Side-chain swaps in a minibinder against a PIN domain-containing protein

The target is a PIN domain-containing protein from Flavobacteriaceae.

Target sequence: MKASDIERLIFSPFHTSKILHYFLSGAKSVNSKCIKTELVYLLLPFIYNNPIQSKLKNLNTNSKFNAFIVNTDFDIFISSLNQRINDYRKTTNTAIIILANEIDLDINEFLIPNTEIHYKEEKDNYLKPIYKAAYNLGVILGKEQYLSVFKKLRITEI

Starting binder sequence: SEEEKKELKKWMKEMIDLGLKYQDKVNEVTKGKSLSEALKIQLKYSKEFLKPAYELYDILNSDKDPEKNFKKVKKLFEKLKSALNKFIKKYQ

This is the structural model for those sequences.
């Protein structure tokens, strides 16, 4: 475990936990079961990729995941995705734990928040686009069956 | 004061070392479990130390002067250290 992983556990849990909350809120807005817990591990690899984040913050809420993939050159991203999921795993786990201590969060097959938030209320011009991107990712993934997403992204393990 | 700044740096180093030991023990305890079961275990054991860690994070990343709040910061570090050591020893 790297020293940077410990710093993220101790010193940046607000930011990552907040990004997660917007993601889950987006998924819950289109699916009462919110999202399969394994799909949560795509959040940080997607959000911390600048080209993908840019497309997510401009996403039409009616968009489907397949259309998003086709209109984006994902070849290089997908080739490294399994490694990036693994690199961010501990950070994602920390975000889930922090959020579960702040709200009532159902942690089973599906990850379901009792409280939903929306990025329209965020006033920080730097943070709002990031929160919007996370929310929109939640919307497009919340519409999908998890096995279909894993196949399209060539995910082998979570 | 400079002495208080040095003490804070010492506590940060001790917390990094304990954090690494905590993570190793969590990995050991959750080995072979499903994703949701592993998360529930981590959530259970995090409840004692996350609140003091949270308050520490807020002080250290705000405009608040940690030296002005030195007594409170010291109490939070001692609570956090105690909780992490208790968990680590419980699962030796």
């Amino acid at each position: 475990m790297k020293a940077s992983d410990i710093e993220r556990l101790i010193f940046s849990p607000f930011h990552t936990s907040k990004i997660l909350h917007y993601f889950l809120s987006g998924a819950k807005s289109v699916n009462s079961k919110c999202i399969k817990t394994e799909l949560v591990y795509l959040l940080l690899p997607f959000i911390y990729n600048n080209p993908i984040q840019s497309k997510l913050k401009n996403l039409n809420t009616n968009s489907k995941f397949n259309a998003f993939i086709v209109n984006t050159d994902f070849d290089i991203f997908i080739s490294s995705l399994n490694q990036r999921i693994n690199d961010y795993r501990k950070t994602t786990n920390t975000a889930i734990i922090i959020l579960a201590n702040e709200i009532d969060l159902d942690i089973n097959e599906f990850l379901i928040p009792n409280t939903e938030i929306h990025y329209k209320e965020e006033k920080d011009n730097y943070l709002k686009p990031i929160y919007k991107a996370a929310y929109n990712l939640g919307v497009i993934l919340g519409k999908e069956q998890y096995l279909s997403v894993f196949k399209k992204l060539r995910i082998t393990e979570i | 004061s400079e002495e208080e700044k040095k003490e804070l740096k010492k506590w940060m180093k001790e917390m990094i070392d304990l954090g690494l030991k905590y993570q190793d023990k969590v990995n050991e305890v959750t080995k072979g479990k499903s994703l949701s079961e592993a998360l529930k275990i981590q959530l259970k054991y995090s409840k004692e130390f996350l609140k003091p860690a949270y308050e520490l994070y807020d002080i250290l990343n705000s405009d608040k002067d940690p030296e002005k709040n030195f007594k409170k910061v010291k109490k939070l570090f001692e609570k956090l250290k105690s909780a992490l050591n208790k968990f680590i020893k419980k699962y030796q």

Every structure and binding outcome described here is a computer prediction, and none has been measured.

The first candidate, L20N, ranks higher than the starting binder and becomes the current lead. Neither leucine nor asparagine at this position in the binder's first helix makes a lasting contact with the target, so the contacts leave the gain unexplained.

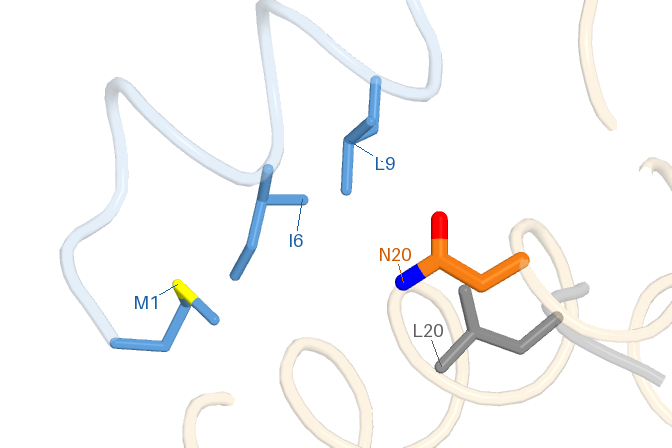
L20N is shown with the old side chain in gray, the new one in orange, and target Met1, Ile6 and Leu9 in blue. Throughout, dashed lines are the polar contacts of just the one model drawn; the discussion ignores those that don't recur across predictions.

Combining Q42V, L43F, A53K and Y54W brings a large predicted loss. In the lead's second helix, Gln42 and Leu43 rest on target Ile97, Leu43 also meets target Ala100, and Ala53 and Tyr54 face target Phe14. Extra bulk or charge may fit these nonpolar surfaces poorly, but the candidate cannot be placed reliably, so its contacts are unknown.

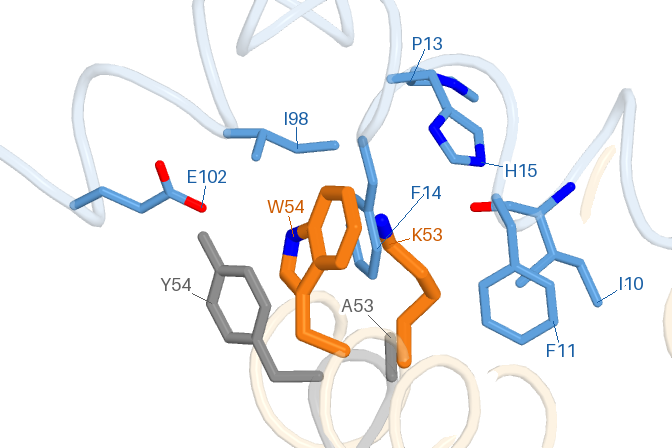
Y54W and A53K are overlaid on the earlier pose beside target Phe11, Phe14 and Glu102.

With I16L, Q42V and L43Q, the binder ranks far lower and has no dependable binding position. The lead's Ile16 touches target Met1, Asp5 and Leu9, while the other swaps again alter the residues over target Ile97. A polar glutamine may be a poor substitute for leucine there, though its effect is not isolated.

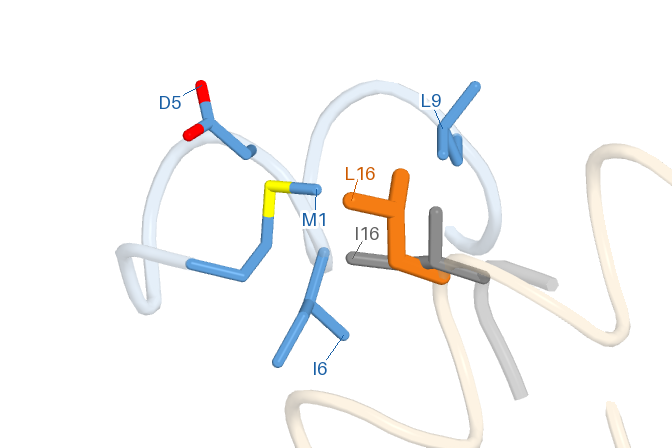
I16L is overlaid on the earlier pose with target Met1, Asp5, Ile6 and Leu9.

E7Q, K13Q, A53L and Y57K together outperform the current lead in silico and are carried forward. Where binder Ala53 only grazed target Phe11 and Phe14, Leu53 settles against target Ile10 and Phe14, plausibly filling out a hydrophobic patch. Binder Lys57 keeps the tyrosine's contacts with both phenylalanines, as lysine's long hydrocarbon stem allows. Binder positions 7 and 13 make no consistent contact before or after.

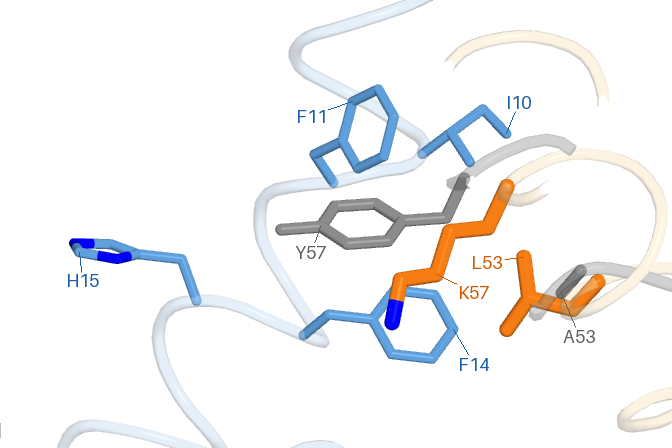
Y57K and A53L appear with target Ile10, Phe11 and Phe14.

Predicted affinity decreases sharply with S36K, L39F and Y45K. The lead's Leu39 fits among target Asn93, Ile96 and Ile107, its Ser36 lies against target Ile107 and Asn108, and its Tyr45 has no regular target partner. Larger side chains at 36 and 39 may crowd this site, although no trustworthy complex emerges to confirm it.

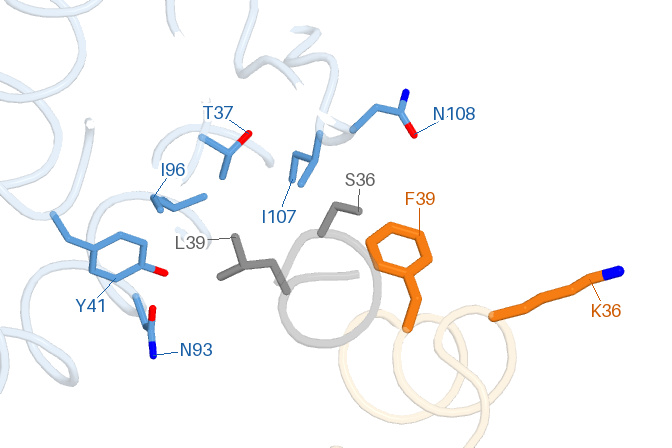
L39F and S36K are superimposed on the earlier pose near target Asn93, Ile96, Ile107 and Asn108.

The set K9N, L43D, K47Q and N61F is predicted to be very harmful, and its placement is uncertain. In the lead, Lys9 meets target Met1, Lys47 brushes target Asn101, and Asn61 meets target Phe11. Binder Asp43 is a plausible culprit, since burying a charge against target Ile97 and Ala100 would be costly.

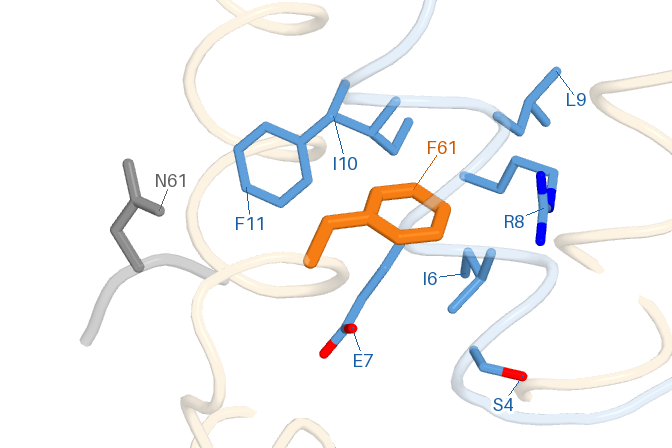
N61F is overlaid on the earlier pose with target Glu7, Ile10 and Phe11.

A candidate carrying Q13K, L39Y and L53A underperforms badly in silico, again without a reliable pose. Returning to Ala53 gives up the leucine that covers target Ile10 and Phe14. Earlier leads docked with both Lys13 and Ala53, however, so suspicion also falls on the bulky ring of binder Tyr39.

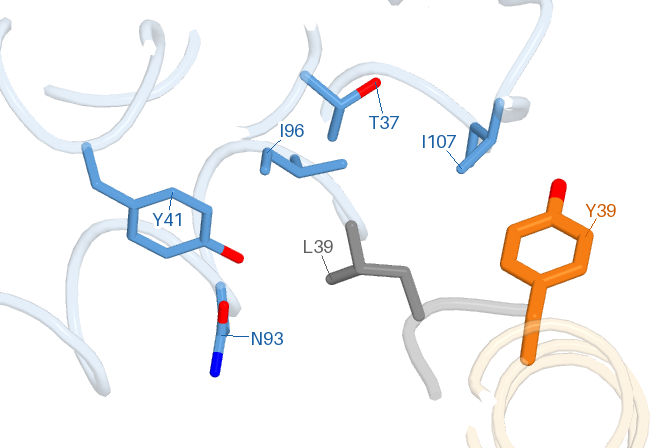
L39Y is superimposed on the earlier pose among target Asn93, Ile96 and Ile107.

K40R, L50V and Y54T yield a predicted gain and pass into the current lead. Like the lysine before it, binder Arg40 hydrogen-bonds to target Asn108 and the backbone of Ile107. Binder Val50 stays against target Asn101. Binder Thr54 keeps target Phe14 but gives up the tyrosine's hydrogen bonds to target Asn101 and Glu102, while binder Ser46 gains a bond to Asn101. The smaller side chains may let the helix seat better, but no swap can be credited alone.

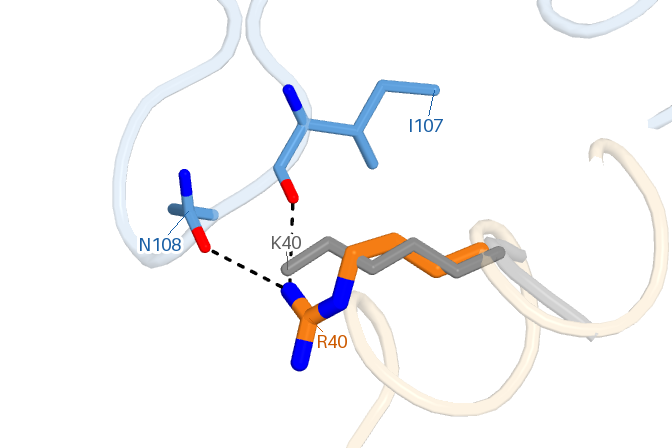
K40R is shown with target Ile107 and Asn108.

With M12S, L35I and P66I, predicted affinity increases, and all three are kept. Binder Ile35 retains the leucine's contacts with target Glu38 and Tyr41 and trades Thr37 for Ile158, perhaps a better hydrophobic match. Binder Ser12 only skims target Ile6 and Leu9, where methionine lay closely, and binder position 66 has no persistent contact at this stage. Elsewhere, binder Lys57 reaches target Ile10.

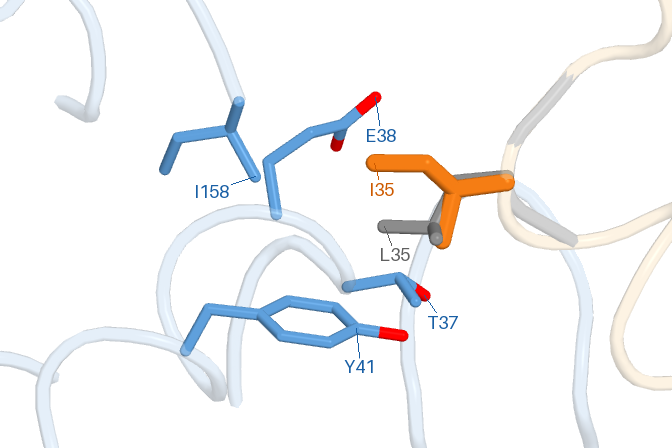
L35I appears among target Thr37, Glu38, Tyr41 and Ile158.

The combination of L43H, L53S and L56F ranks far lower. Binder His43 keeps target Ala100 and adds Ile107, Ser53 keeps target Phe14 but loses Ile10, and Phe56 stays on target Ile10. Replacing two leucines with more polar residues probably weakens hydrophobic packing even where contact survives.

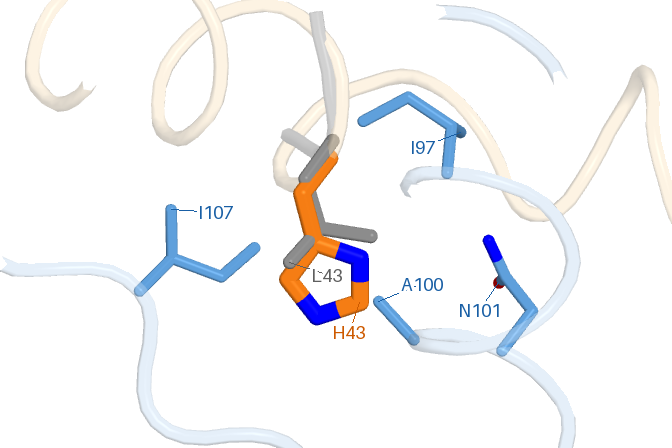
L43H is shown with target Ile97, Ala100, Asn101 and Ile107.

S12N, I35L and L43N are predicted to be harmful together. Binder Asn12 remains at the fringe of the interface, and Leu35 goes back from target Ile158 to Thr37. Binder Asn43 leaves target Ala100 for Ile97 and Ile107, whose hydrocarbon side chains are likely poor company for an amide.

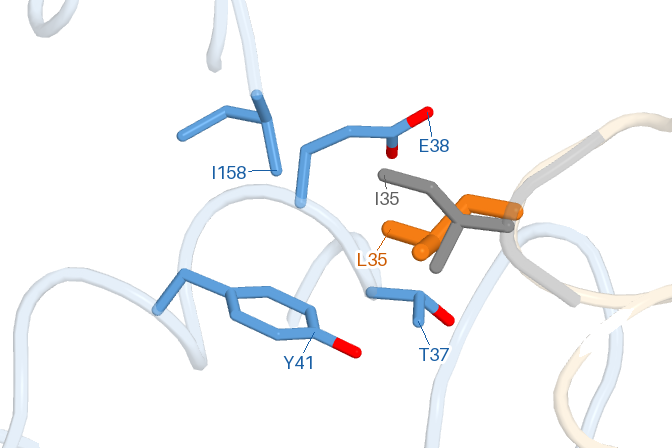
I35L is drawn with target Thr37, Glu38, Tyr41 and Ile158.

On its own, S36A is predicted to be harmless, ranking about level with the current lead, which keeps its serine. Alanine touches the same target residues, Ile107 and Asn108, suggesting that the hydroxyl contributes little.

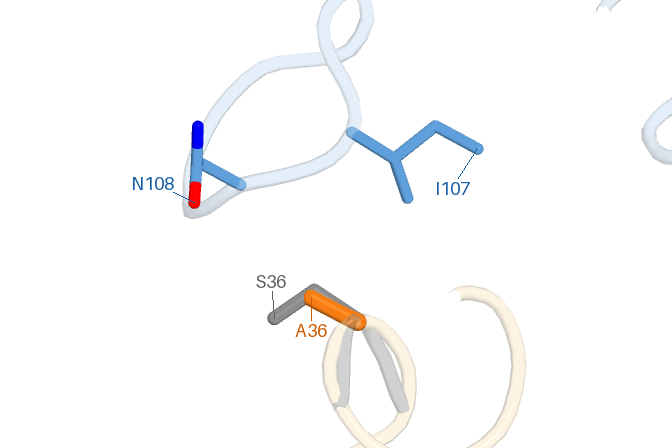
S36A appears beside target Ile107 and Asn108.

N20L, D24L, L56I and K57R leave predicted affinity essentially unchanged and are not adopted. Binder Ile56 and Arg57 preserve their predecessors' contacts on the target patch of Ile10, Phe11 and Phe14, as conservative swaps often do. Binder position 20 still grazes target Lys90, while position 24 slips away from it. Undoing the first swap has no evident net cost in this company, for reasons the contacts do not settle.

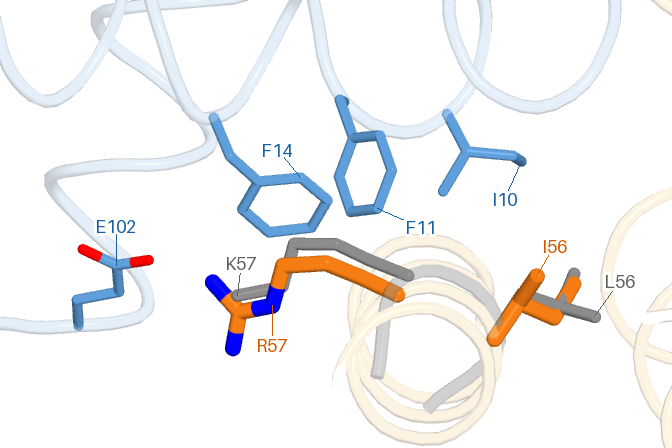
K57R and L56I are shown with target Ile10, Phe11, Phe14 and Glu102.

K5W, N20T, L43M and T54W produce a large predicted loss. Binder Trp5 gains target Ala3 and Ile6, Met43 adds target Ile97 to Ala100, and Trp54 stays on target Phe14. Binder Thr20 loses a faint contact with target Lys90, and binder Lys57 leaves target Ile10. These changes do not readily account for so steep a fall.

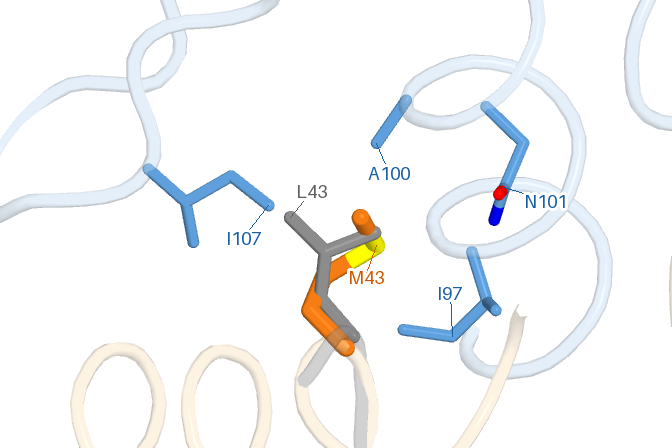
L43M is drawn with target Ile97, Ala100, Asn101 and Ile107.

The candidate with L39M, Q42P and L53Q strongly underperforms in silico. Binder Met39 exchanges target Ile96 and Ile107 for Ile97, and neighboring Arg40 loses its packing and backbone hydrogen bond with target Ile107. Binder Gln53 lets go of target Ile10. Binder Pro42 still touches target Ile97, but a proline within a helix may distort it.

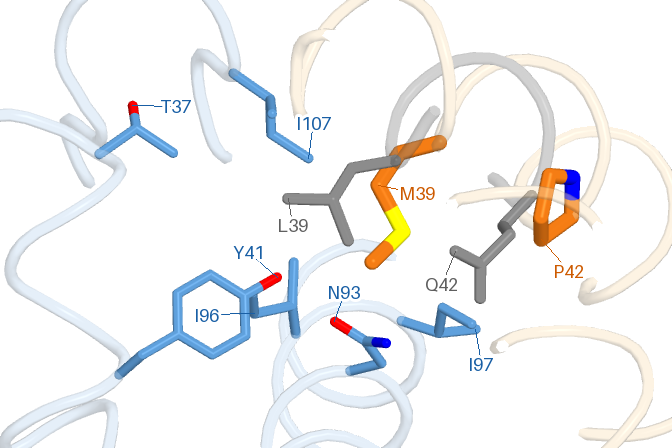
L39M and Q42P appear with target Asn93, Ile96, Ile97 and Ile107.

Pairing K9P with L80F is predicted to be helpful, and this candidate becomes the current lead. Binder Pro9 keeps the lysine's contact with target Met1, while position 80 has no steady target partner in either form. Binder Leu8 now meets target Ala3, and binder Ser12 touches target Met1 and hydrogen-bonds to the backbone of Ile6, although Lys57 loses target Ile10. Either swap might act by adjusting how the first helix sits.

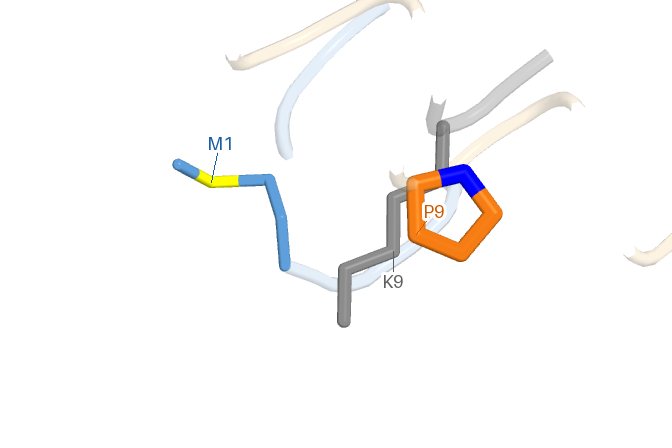
K9P is shown beside target Met1.

This last candidate is the best overall and ranks far higher than the starting binder in silico. It carries E7Q, K9P, M12S, K13Q, L20N, L35I, K40R, L50V, A53L, Y54T, Y57K, P66I and L80F.

Final binder sequence: SEEEKKQLPKWSQEMIDLGNKYQDKVNEVTKGKSISEALRIQLKYSKEFVKPLTELKDILNSDKDIEKNFKKVKKLFEKFKSALNKFIKKYQ

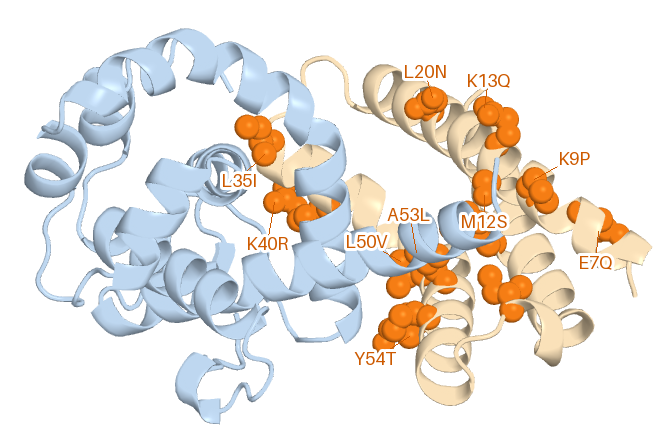
The final complex has the target in pale blue and the binder in pale orange, with side chains that differ from the start as orange spheres.

The predictions favor a binder whose second helix presents medium-sized aliphatic side chains: Ile35 against target Tyr41 and Ile158, Leu39 against target Ile96 and Ile107, Leu43 against target Ala100, and Leu53 against target Ile10 and Phe14. Binder Arg40 supplies hydrogen bonds to target Ile107 and Asn108, and binder Ser46 to target Asn101. Serine or alanine serves at binder position 36, valine at 50, threonine at 54, and a long lysine or arginine at 57. In the first helix, the favored arrangement sets Leu8, Pro9, Ser12, Met15 and Ile16 against the target's amino-terminal residues.

The predictions disfavor replacing binder Leu39 or Leu43, even with methionine or an aromatic residue, as well as polar residues at 53, valine or proline at 42, and tryptophan at 54. Each of those swaps comes bundled with others, so these cautions rest on recurring patterns, most strongly at Leu43, where every replacement accompanies a predicted loss.